The target is the bacterial Ubiquitin Mut7-C domain-containing protein.

Target sequence: MPIITFNAFSFLQKKLKQKNIAYSNVTMDLAEGTCVSDLILGLGLTPGDVEVVFINGRVSSTNTIIADQDRIALVPHGTPGPYRVLLGFKNKQPDTLPRSE

Starting antibody Fv, numbered sequentially along each chain: VH: EVQLLESGGGLVQPGGSLRLSCAASGFTFSSPEMSWVRQAPGKGLEWVSSIITAFNREYYADSVKGRFTISRDNSKNTLYLQMNSLRAEDTAVYYCAREVTRRRRGRRPEIVWGQGTTVTVSS VL: QAVLTQPASLSASPGASASLTCTLRSGLNVGIGVIYWYQQKPGSPPQYLLRYLSDSNKQQGSGVPSRFSGSKDASANAGILLISGLQSEDEADYYCMIRHNNRNVFGGGTKLTVL

Predicted structure:
């Protein structure tokens, strides 16, 4: 059972707030085998709402299966280029391995 | 060990209603997904409905959407399926299934099935 | 096209191996999906066997013998359930399942006969 930390940014915060869904440092217990696209849909968002997905500080595909302790950030279109606020979502362990994509 | 027991099946006329229950016993730390799956006589397994706990959302197969409602009562550790506007094609054994964890992090959940309850929709 | 396709039946001899396939439809990629496998004997509920994403992310169900294993054939876009050292009690129906758009989808099932 993956237990993750979830964040959404910029215009996604407004959409989630309107749905009464928390969007900052949210802890979630996910069903095994949940991918990022399942998470997006489960939050009531569409794939078109999300431009970039970060998992543990790295850009990732929406098809990626979510792992335990993942830190996940959703970023909409039109977000300013410096994603420095997202650096606070780095995993507790440095990513020393190439990401398999 | 976790055990699931369905009840509430029976014979009902087309257009009728039934409410199925699935009581869980034994310790579980969490159940990220709880589901109903049916099997018509001589046929395969068909997913009917699920609750995904993290999203607090209910999901339905197209064949039952608008007629069936899944719900739960956490104080009774029980899953329900309210079936309205029943049709002959809803005749099946109805199983509940749960993703369950017996421990916190570091242990992957398993899937537990109930024994099933029979629903027969016939004039 | 069905989301998951399984052969309706398969026969194999005691002591041999059986390879049960679960083929995903065009547009879906087996490499990124978690494949669940269930066994059902006549008159009984289904039982969880195992799930497989990769060799580093898989799980055997409690009490399921190690002769049951999962894998994938990327060229066939298929999940595979391998049963080695077939025994008469392995005669059953076998279902695969995936999660797709937060919904669960079952294959049609394969009836395994051990002769």
């Amino acid at each position: 059972m993956p237990i993750i930390t979830f964040n959404a940014f910029s215009f996604l915060q407004k959409k989630l707030k309107q749905k009464n869904i928390a969007y900052s440092n949210v802890t979630m217990d996910l069903a095994e085998g949940t991918c990022v696209s399942d998470l997006i849909l489960g939050l009531g968002l569409t794939p078109g709402d999300v431009e970039v997905v970060f998992i543990n500080g790295r850009v990732s595909s929406t098809n990626t299966i979510i792992a335990d302790q993942d830190r996940i950030a959703l970023v909409p279109h039109g977000t300013p280029g410096p994603y420095r606020v997202l650096l606070g979502f780095k995993n507790k362990q440095p990513d020393t391995l190439p990401r398999s994509e | 060990e976790v055990q699931l027991l369905e009840s509430g099946g029976g014979l009902v006329q087309p257009g009728g209603s039934l409410r199925l229950s699935c009581a869980a016993s034994g310790f579980t730390f969490s159940s990220p997904e709880m589901s109903w799956v049916r099997q018509a006589p001589g046929k395969g397994l068909e997913w009917v409905s699920s609750i995904i706990t993290a999203f607090n959302r209910e999901y339905y197969a197209d064949s039952v959407k608008g007629r069936f409602t899944i719900s739960r009562d956490n104080s009774k550790n029980t899953l329900y399926l309210q079936m309205n506007s029943l049709r002959a094609e809803d005749t099946a054994v109805y199983y509940c299934a749960r993703e369950v964890t017996r421990r916190r992090r570091g242990r992957r959940p398993e899937i537990v099935w109930g024994q099933g309850t029979t629903v027969t929709v016939s004039s | 096209q069905a989301v998951l396709t399984q052969p309706a039946s398969l026969s194999a001899s005691p002591g041999a191996s059986a390879s049960l396939t679960c083929t995903l439809r065009s547009g879906l990629n087996v490499g990124i999906g978690v494949i669940y496998w269930y066994q059902q004997k006549p008159g009984s509920p289904p039982q969880y066997l195992l799930r497989y994403l990769s060799d580093s992310n898989k799980q055997q169900g409690s009490g399921v013998p190690s002769r049951f294993s999962g894998s994938k054939d990327a060229s066939a876009n298929a999940g595979i359930l391998l049963i080695s050292g077939l025994q008469s009690e392995d005669e059953a129906d076998y279902y695969c399942m995936i999660r797709h758009n937060n919904r669960n989808v079952f294959g049609g099932g394969t009836k395994l006969t051990v002769l």

All structures and binding outcomes here come from prediction, and none has been measured.

## Variant 1: heavy-chain Phe55 to Val

With Phe55 to Val in heavy-chain CDR-H2, predicted binding goes down relative to the starting sequence, our first working design. Neither antibody is placed reliably on the target, so contacts cannot explain the cost of the smaller side chain. Phe55 stays.

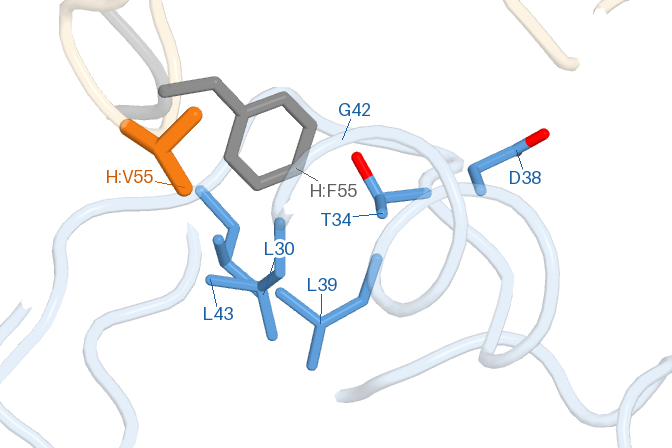
Heavy-chain Phe55 (gray) to Val (orange), with target Leu30, Thr34, Asp38, Leu39, Gly42 and Leu43 in blue. Throughout, dashed lines are the polar contacts of just the one model drawn; the text goes by what most predictions agree on, which may be fewer bonds.

## Variant 2: heavy-chain Tyr59 to Leu

The heavy chain is altered by Tyr59 to Leu in CDR-H2, and its predicted grip loosens. Leucine lacks tyrosine's ring and hydroxyl, but without a dependable model of either complex, the role of each is unclear. Tyr59 stays.

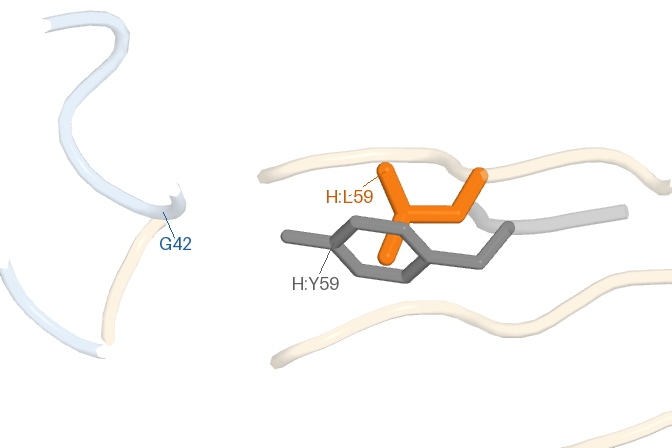
Heavy-chain Tyr59 to Leu, with target Gly42.

## Variant 3: light-chain Ile32 to Asp

The light-chain Ile32 to Asp mutant is expected to bind more avidly than the working design. The antibody now takes a well-defined position, in which this CDR-L1 aspartate rests against target Asn63 and hydrogen-bonds to it. A carboxylate can accept hydrogen bonds and an isoleucine side chain cannot, which plausibly explains the gain. This variant becomes the working design.

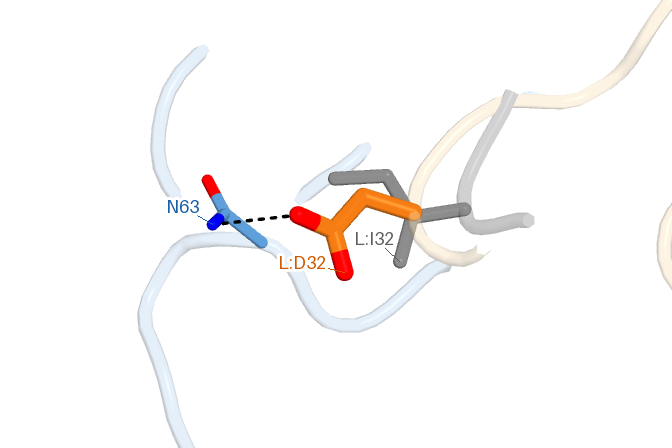
Light-chain Ile32 to Asp, with target Asn63.

## Variant 4: heavy-chain Ser30 to Met and Arg57 to Phe

Together, heavy-chain Ser30 to Met and Arg57 to Phe are strongly unfavorable for predicted binding. In the working design, Ser30 of CDR-H1 touches target Met1, while Arg57 of CDR-H2 lies against target Gly42 and hydrogen-bonds to its backbone. With both made hydrophobic, the antibody's placement becomes uncertain. Either mutation could be responsible, and neither is kept.

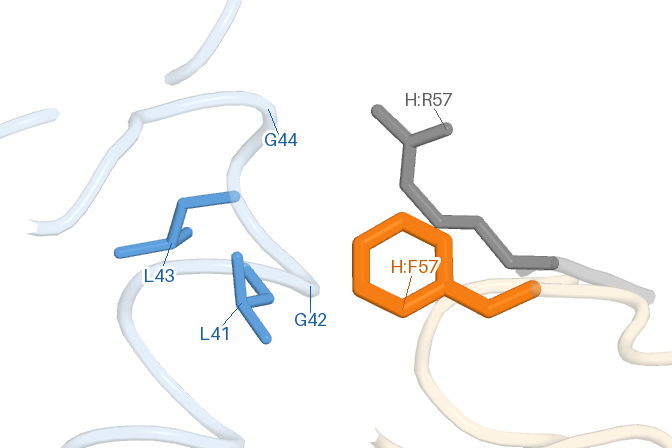
Heavy-chain Arg57 to Phe, overlaid on the working design's pose, with target Leu41 through Gly44.

## Variant 5: heavy-chain Glu99 to Trp

Glu99 to Trp on the heavy chain leaves predicted binding about flat. This CDR-H3 glutamate contacts target Ala31 and Glu32 and hydrogen-bonds to the Glu32 backbone, at the price of bringing negative charges together. Tryptophan still touches Glu32 but has neither the bond nor the repulsion, changes that may cancel.

Elsewhere, heavy-chain Pro32 replaces heavy-chain Ala54 in contacting target Leu30, and heavy-chain Arg107 gains a hydrogen bond to the target Met1 backbone. The working design keeps Glu99.

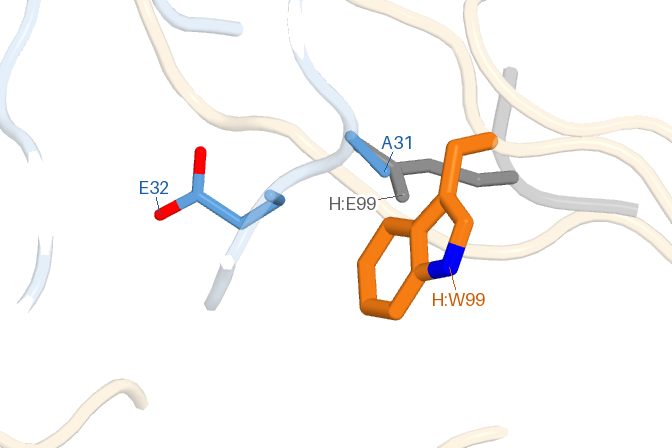
Heavy-chain Glu99 to Trp, with target Ala31 and Glu32.

## Variant 6: light-chain Val34 to Ala and Arg99 to Gly

Changing light-chain Val34 to Ala and Arg99 to Gly greatly loosens the modelled grip. Val34 of CDR-L1 normally meets target Ile65, and Arg99 of CDR-L3 hydrogen-bonds to the target Glu32 backbone. The variant finds no reliable binding position. Trimming these side chains probably sacrifices both hydrophobic and polar contact, though their shares cannot be separated. Both mutations are dropped.

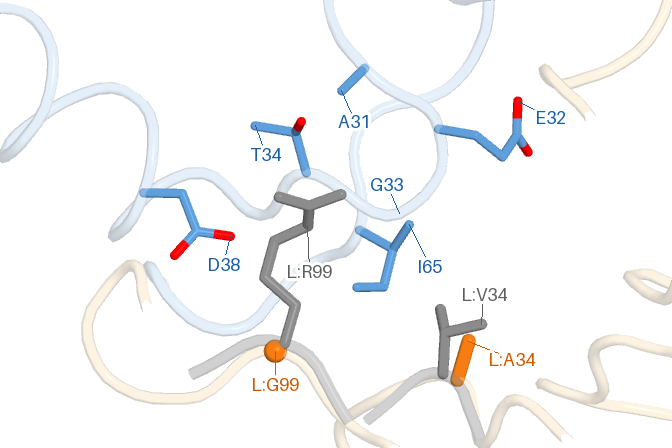
Light-chain Arg99 to Gly and Val34 to Ala, overlaid on the working design's pose, with target Ala31 through Thr34, Asp38 and Ile65.

## Variant 7: light-chain Gly33 to Tyr

The light-chain Gly33 to Tyr mutant is predicted to bind far more avidly than the working design. Neither residue makes a lasting contact with the target, so direct interactions do not explain the gain. Replacing a flexible glycine might steady CDR-L1 beside light-chain Asp32, but that is conjecture. Tyr33 is carried forward.

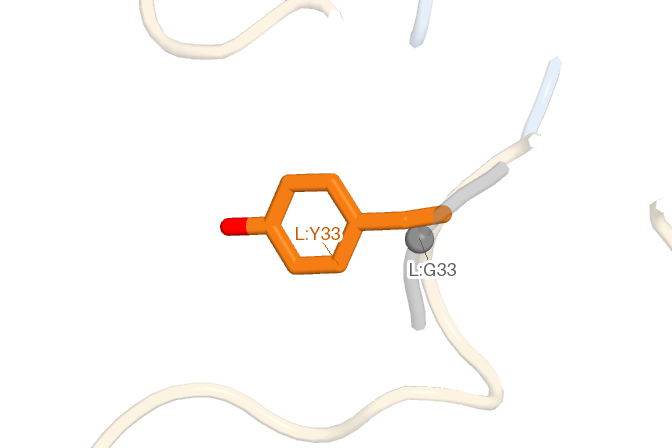
Light-chain Gly33 to Tyr, with no target residue near enough to show.

## Variant 8: light-chain Leu53 to Trp and Arg99 to Lys

The computed effect of light-chain Leu53 to Trp with Arg99 to Lys is highly unfavorable for binding. Beforehand, Leu53 of CDR-L2 sits against target Ile65 and Arg99 bonds to the target Glu32 backbone. Afterward, the complex is poorly defined. Tryptophan may be too bulky, or lysine may preserve the charge without arginine's hydrogen-bonding geometry. The working design is unchanged.

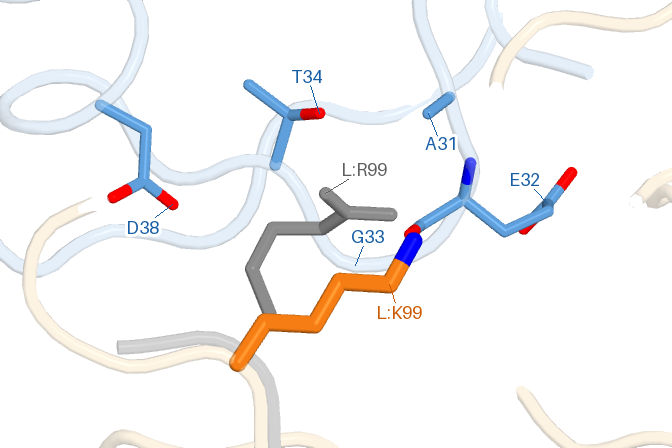
Light-chain Arg99 to Lys, overlaid on the working design's pose, with target Ala31 through Thr34 and Asp38.

## Variant 9: heavy-chain Pro32 to Met

Pro32 to Met on the heavy chain sends predicted binding sharply down. Either residue at this CDR-H1 position touches target Met1 and Ala31, and the variant even loses the close approach of like charges between heavy-chain Glu99 and target Glu32. The contacts therefore do not account for the drop. Proline's rigid ring may help shape the loop, and it stays.

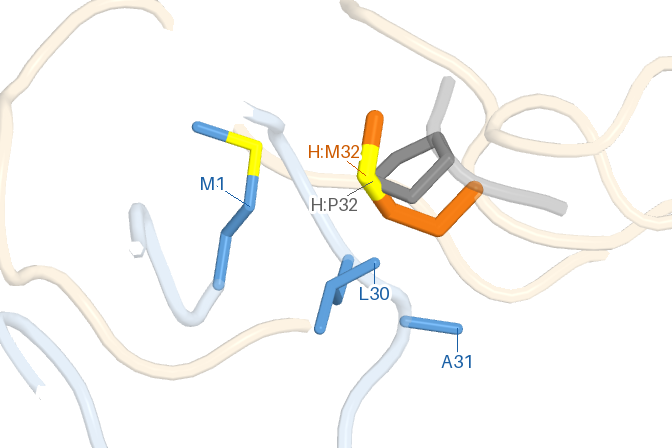
Heavy-chain Pro32 to Met, with target Met1, Leu30 and Ala31.

## Variant 10: heavy-chain Tyr59 to Leu in a new background

When heavy-chain Tyr59 to Leu is applied to the current working design, the predicted grip becomes much looser. Tyrosine only grazes target Gly42, and leucine has no persistent contact. Around it, heavy-chain Phe29 and Ser30 come to touch target Met1, and heavy-chain Arg57 gains a hydrogen bond to the target Leu41 backbone.

However, heavy-chain Ala54 loses target Leu30, and heavy-chain Phe55 loses target Met28. Leucine fares worse in both backgrounds, suggesting that Tyr59 helps position its CDR-H2 neighbors. It is retained.

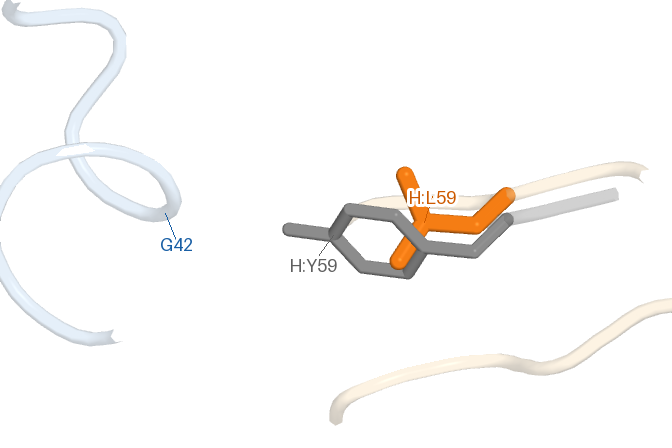
Heavy-chain Tyr59 to Leu, shown with target Gly42.

## Variant 11: heavy-chain Ala54 to Lys

The heavy-chain Ala54 to Lys mutant is expected to bind far less avidly. Alanine, in CDR-H2, nestles against target Leu30, whereas the lysine variant cannot be placed with confidence. A long, charged side chain probably fits poorly at this close hydrophobic contact. Ala54 stays.

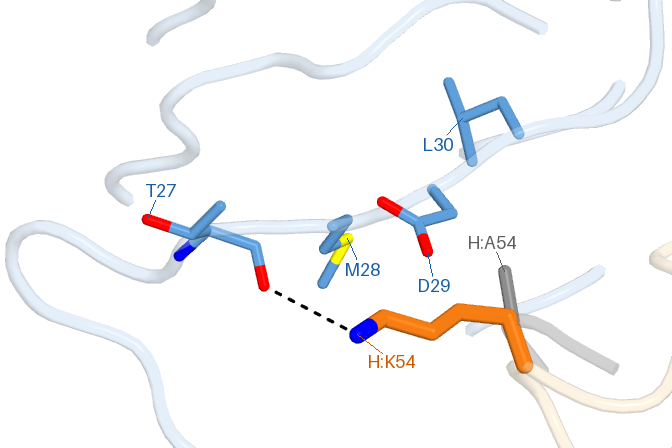
Heavy-chain Ala54 to Lys, with target Thr27 through Leu30.

## Variant 12: heavy-chain Arg57 to Ile and Thr101 to Arg

Pairing heavy-chain Arg57 to Ile with Thr101 to Arg is very unfavorable for modelled binding. The working design has Arg57 bonded to the target Gly42 backbone and Thr101 of CDR-H3 against target Met1, while the variant has no settled orientation. Isoleucine may suit the polar backbone poorly, or the new arginine may crowd Met1. Neither mutation is adopted.

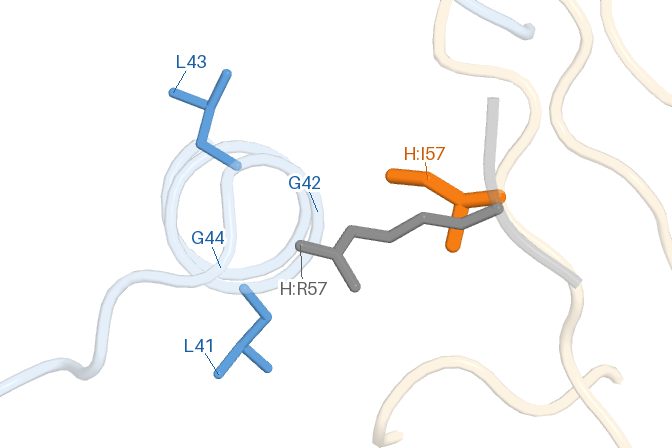
Heavy-chain Arg57 to Ile, overlaid on the working design's pose, with target Leu41 through Gly44.

## Variant 13: heavy-chain Ala54 to Trp and light-chain Asn102 to Lys

With heavy-chain Ala54 to Trp and light-chain Asn102 to Lys, predicted binding falls steeply. Ala54 ordinarily meets target Leu30, while Asn102 of CDR-L3 lies against target Asp38, making hydrogen bonds that involve each residue's backbone. No trustworthy complex emerges after the change. Crowding at position 54 would agree with variant 11, but the light-chain mutation could also contribute. Both are discarded.

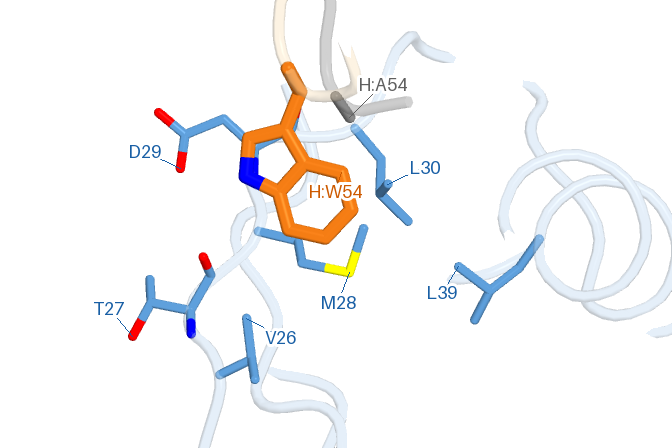
Heavy-chain Ala54 to Trp, overlaid on the working design's pose, with target Val26 through Leu30 and Leu39.

## Variant 14: heavy-chain Arg57 to Lys and Pro109 to Ser

The heavy chain is altered by Arg57 to Lys and Pro109 to Ser, and its predicted grip tightens. Lysine preserves the contact and hydrogen bond with target Gly42 and also bonds to the target Leu41 backbone. Both lie near the end of a helix, where free carbonyls generally welcome a positive donor.

In CDR-H3, Pro109 rests on target Glu32, whereas serine only brushes target Met1 and Glu32. The gain cannot be assigned to either mutation alone, and both enter the working design.

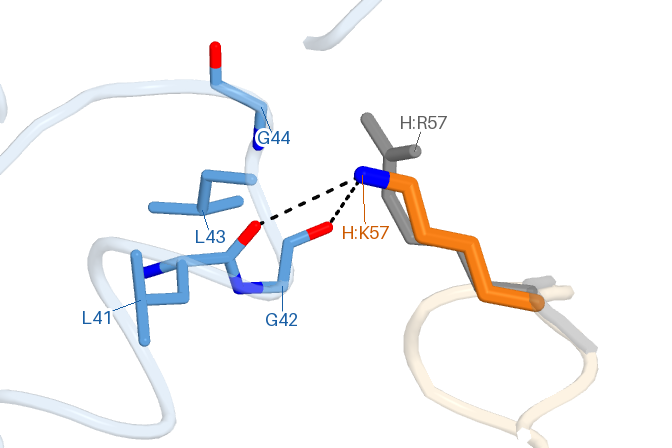
Heavy-chain Arg57 to Lys, with target Leu41 through Gly44.

## Variant 15: heavy-chain Glu99 to Asn

The heavy-chain Glu99 to Asn mutant is predicted to bind less avidly. Asparagine removes the repulsion with target Glu32 but gives up the backbone hydrogen bond and the contacts with target Ala31 and Glu32. Heavy-chain Lys57 also loses its packing against target Gly42. Since tryptophan still touches Glu32 and is tolerated in variant 5, reaching the target may matter more here than charge. Glu99 stays.

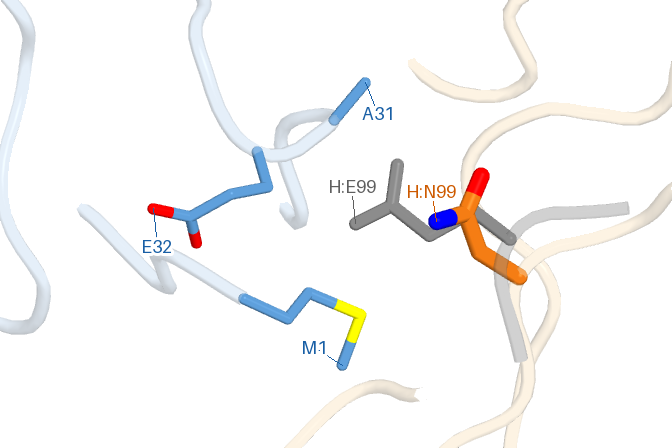
Heavy-chain Glu99 to Asn, with target Met1, Ala31 and Glu32.

## Variant 16: heavy-chain Phe55 to His

Heavy-chain Phe55 to His has a strongly unfavorable effect on computed binding. Phenylalanine sits among target Met28, Leu30, Asp38, Leu39 and Gly42, a largely hydrophobic patch spanning strand and helix. The variant docks differently, with histidine touching target Ala67 and hydrogen-bonding to target Asp70. Together with the valine result, this suggests that the patch favors a large, nonpolar ring. Phe55 is kept.

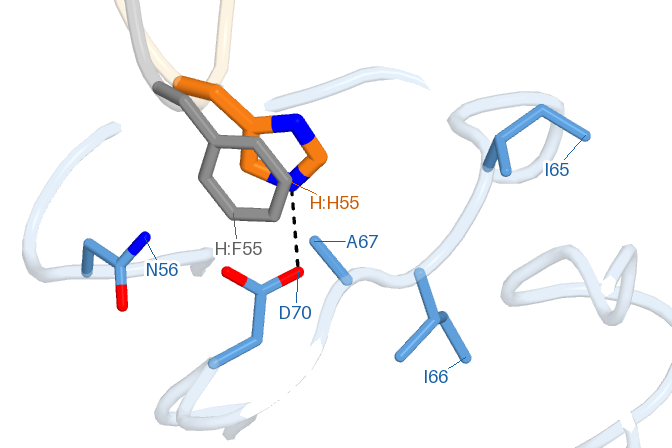
Heavy-chain Phe55 to His, with the earlier antibody overlaid on the new pose beside target Asn56, Ile65, Ile66, Ala67 and Asp70.

## Variant 17: heavy-chain Lys57 to Gln

With Lys57 to Gln on the heavy chain, predicted binding stays roughly level. Glutamine only skims target Gly42 and lacks lysine's hydrogen bonds to the target Leu41 and Gly42 backbone. Those bonds therefore seem dispensable, a reason for caution in crediting them for variant 14. The working design keeps Lys57.

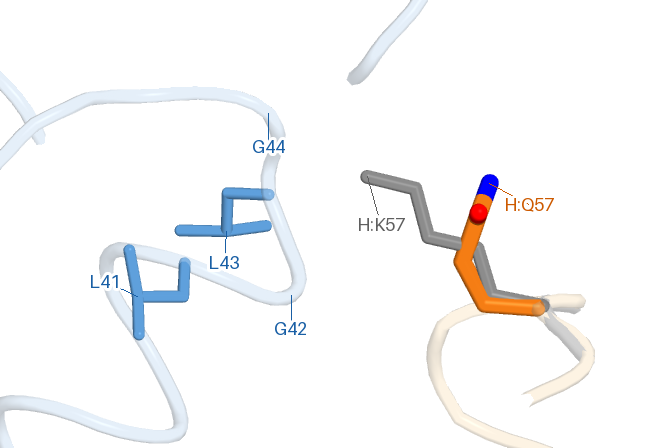
Heavy-chain Lys57 to Gln, with target Leu41 through Gly44.

## What the predictions favor

The best design is variant 14, which combines light-chain Ile32 to Asp and Gly33 to Tyr with heavy-chain Arg57 to Lys and Pro109 to Ser. It is predicted to bind far better than the start, through a confidently modelled interface.

Final sequence: VH: EVQLLESGGGLVQPGGSLRLSCAASGFTFSSPEMSWVRQAPGKGLEWVSSIITAFNKEYYADSVKGRFTISRDNSKNTLYLQMNSLRAEDTAVYYCAREVTRRRRGRRSEIVWGQGTTVTVSS VL: QAVLTQPASLSASPGASASLTCTLRSGLNVGDYVIYWYQQKPGSPPQYLLRYLSDSNKQQGSGVPSRFSGSKDASANAGILLISGLQSEDEADYYCMIRHNNRNVFGGGTKLTVL

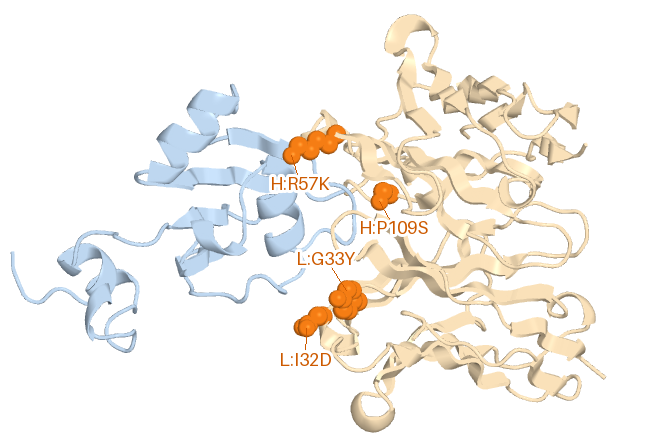
The final complex, with the target pale blue, the antibody pale orange and side chains that differ from the start as orange spheres.

On the heavy chain, the predictions favor a nonpolar aromatic, Phe55, against the target patch around Met28, Leu30 and Leu39, supported by a small residue at 54 and tyrosine at 59. Position 57 accepts long polar side chains near target Gly42, and position 99 does best with one that reaches target Glu32. Heavy-chain Pro32, Thr101 and Arg107 meet the target's N-terminus.

On the light chain, they favor aspartate at 32 beside target Asn63 and tyrosine at 33, despite its lack of direct contact. The aliphatic Val34 and Leu53 cover target Ile65. Target Glu32 receives backbone hydrogen bonds from light-chain Tyr36 and Arg99 and a salt bridge from light-chain framework Arg51, while light-chain Asn101 and Asn102 hydrogen-bond to target Asp38.

The predictions argue against lysine at heavy-chain 54, valine or histidine at 55, leucine at 59, methionine at 32 and asparagine at 99. They also suggest care with light-chain Val34, Leu53, Arg99 and Asn102, with heavy-chain Ser30 and Thr101, and with hydrophobic residues at heavy-chain 57, although that evidence comes only from paired mutations.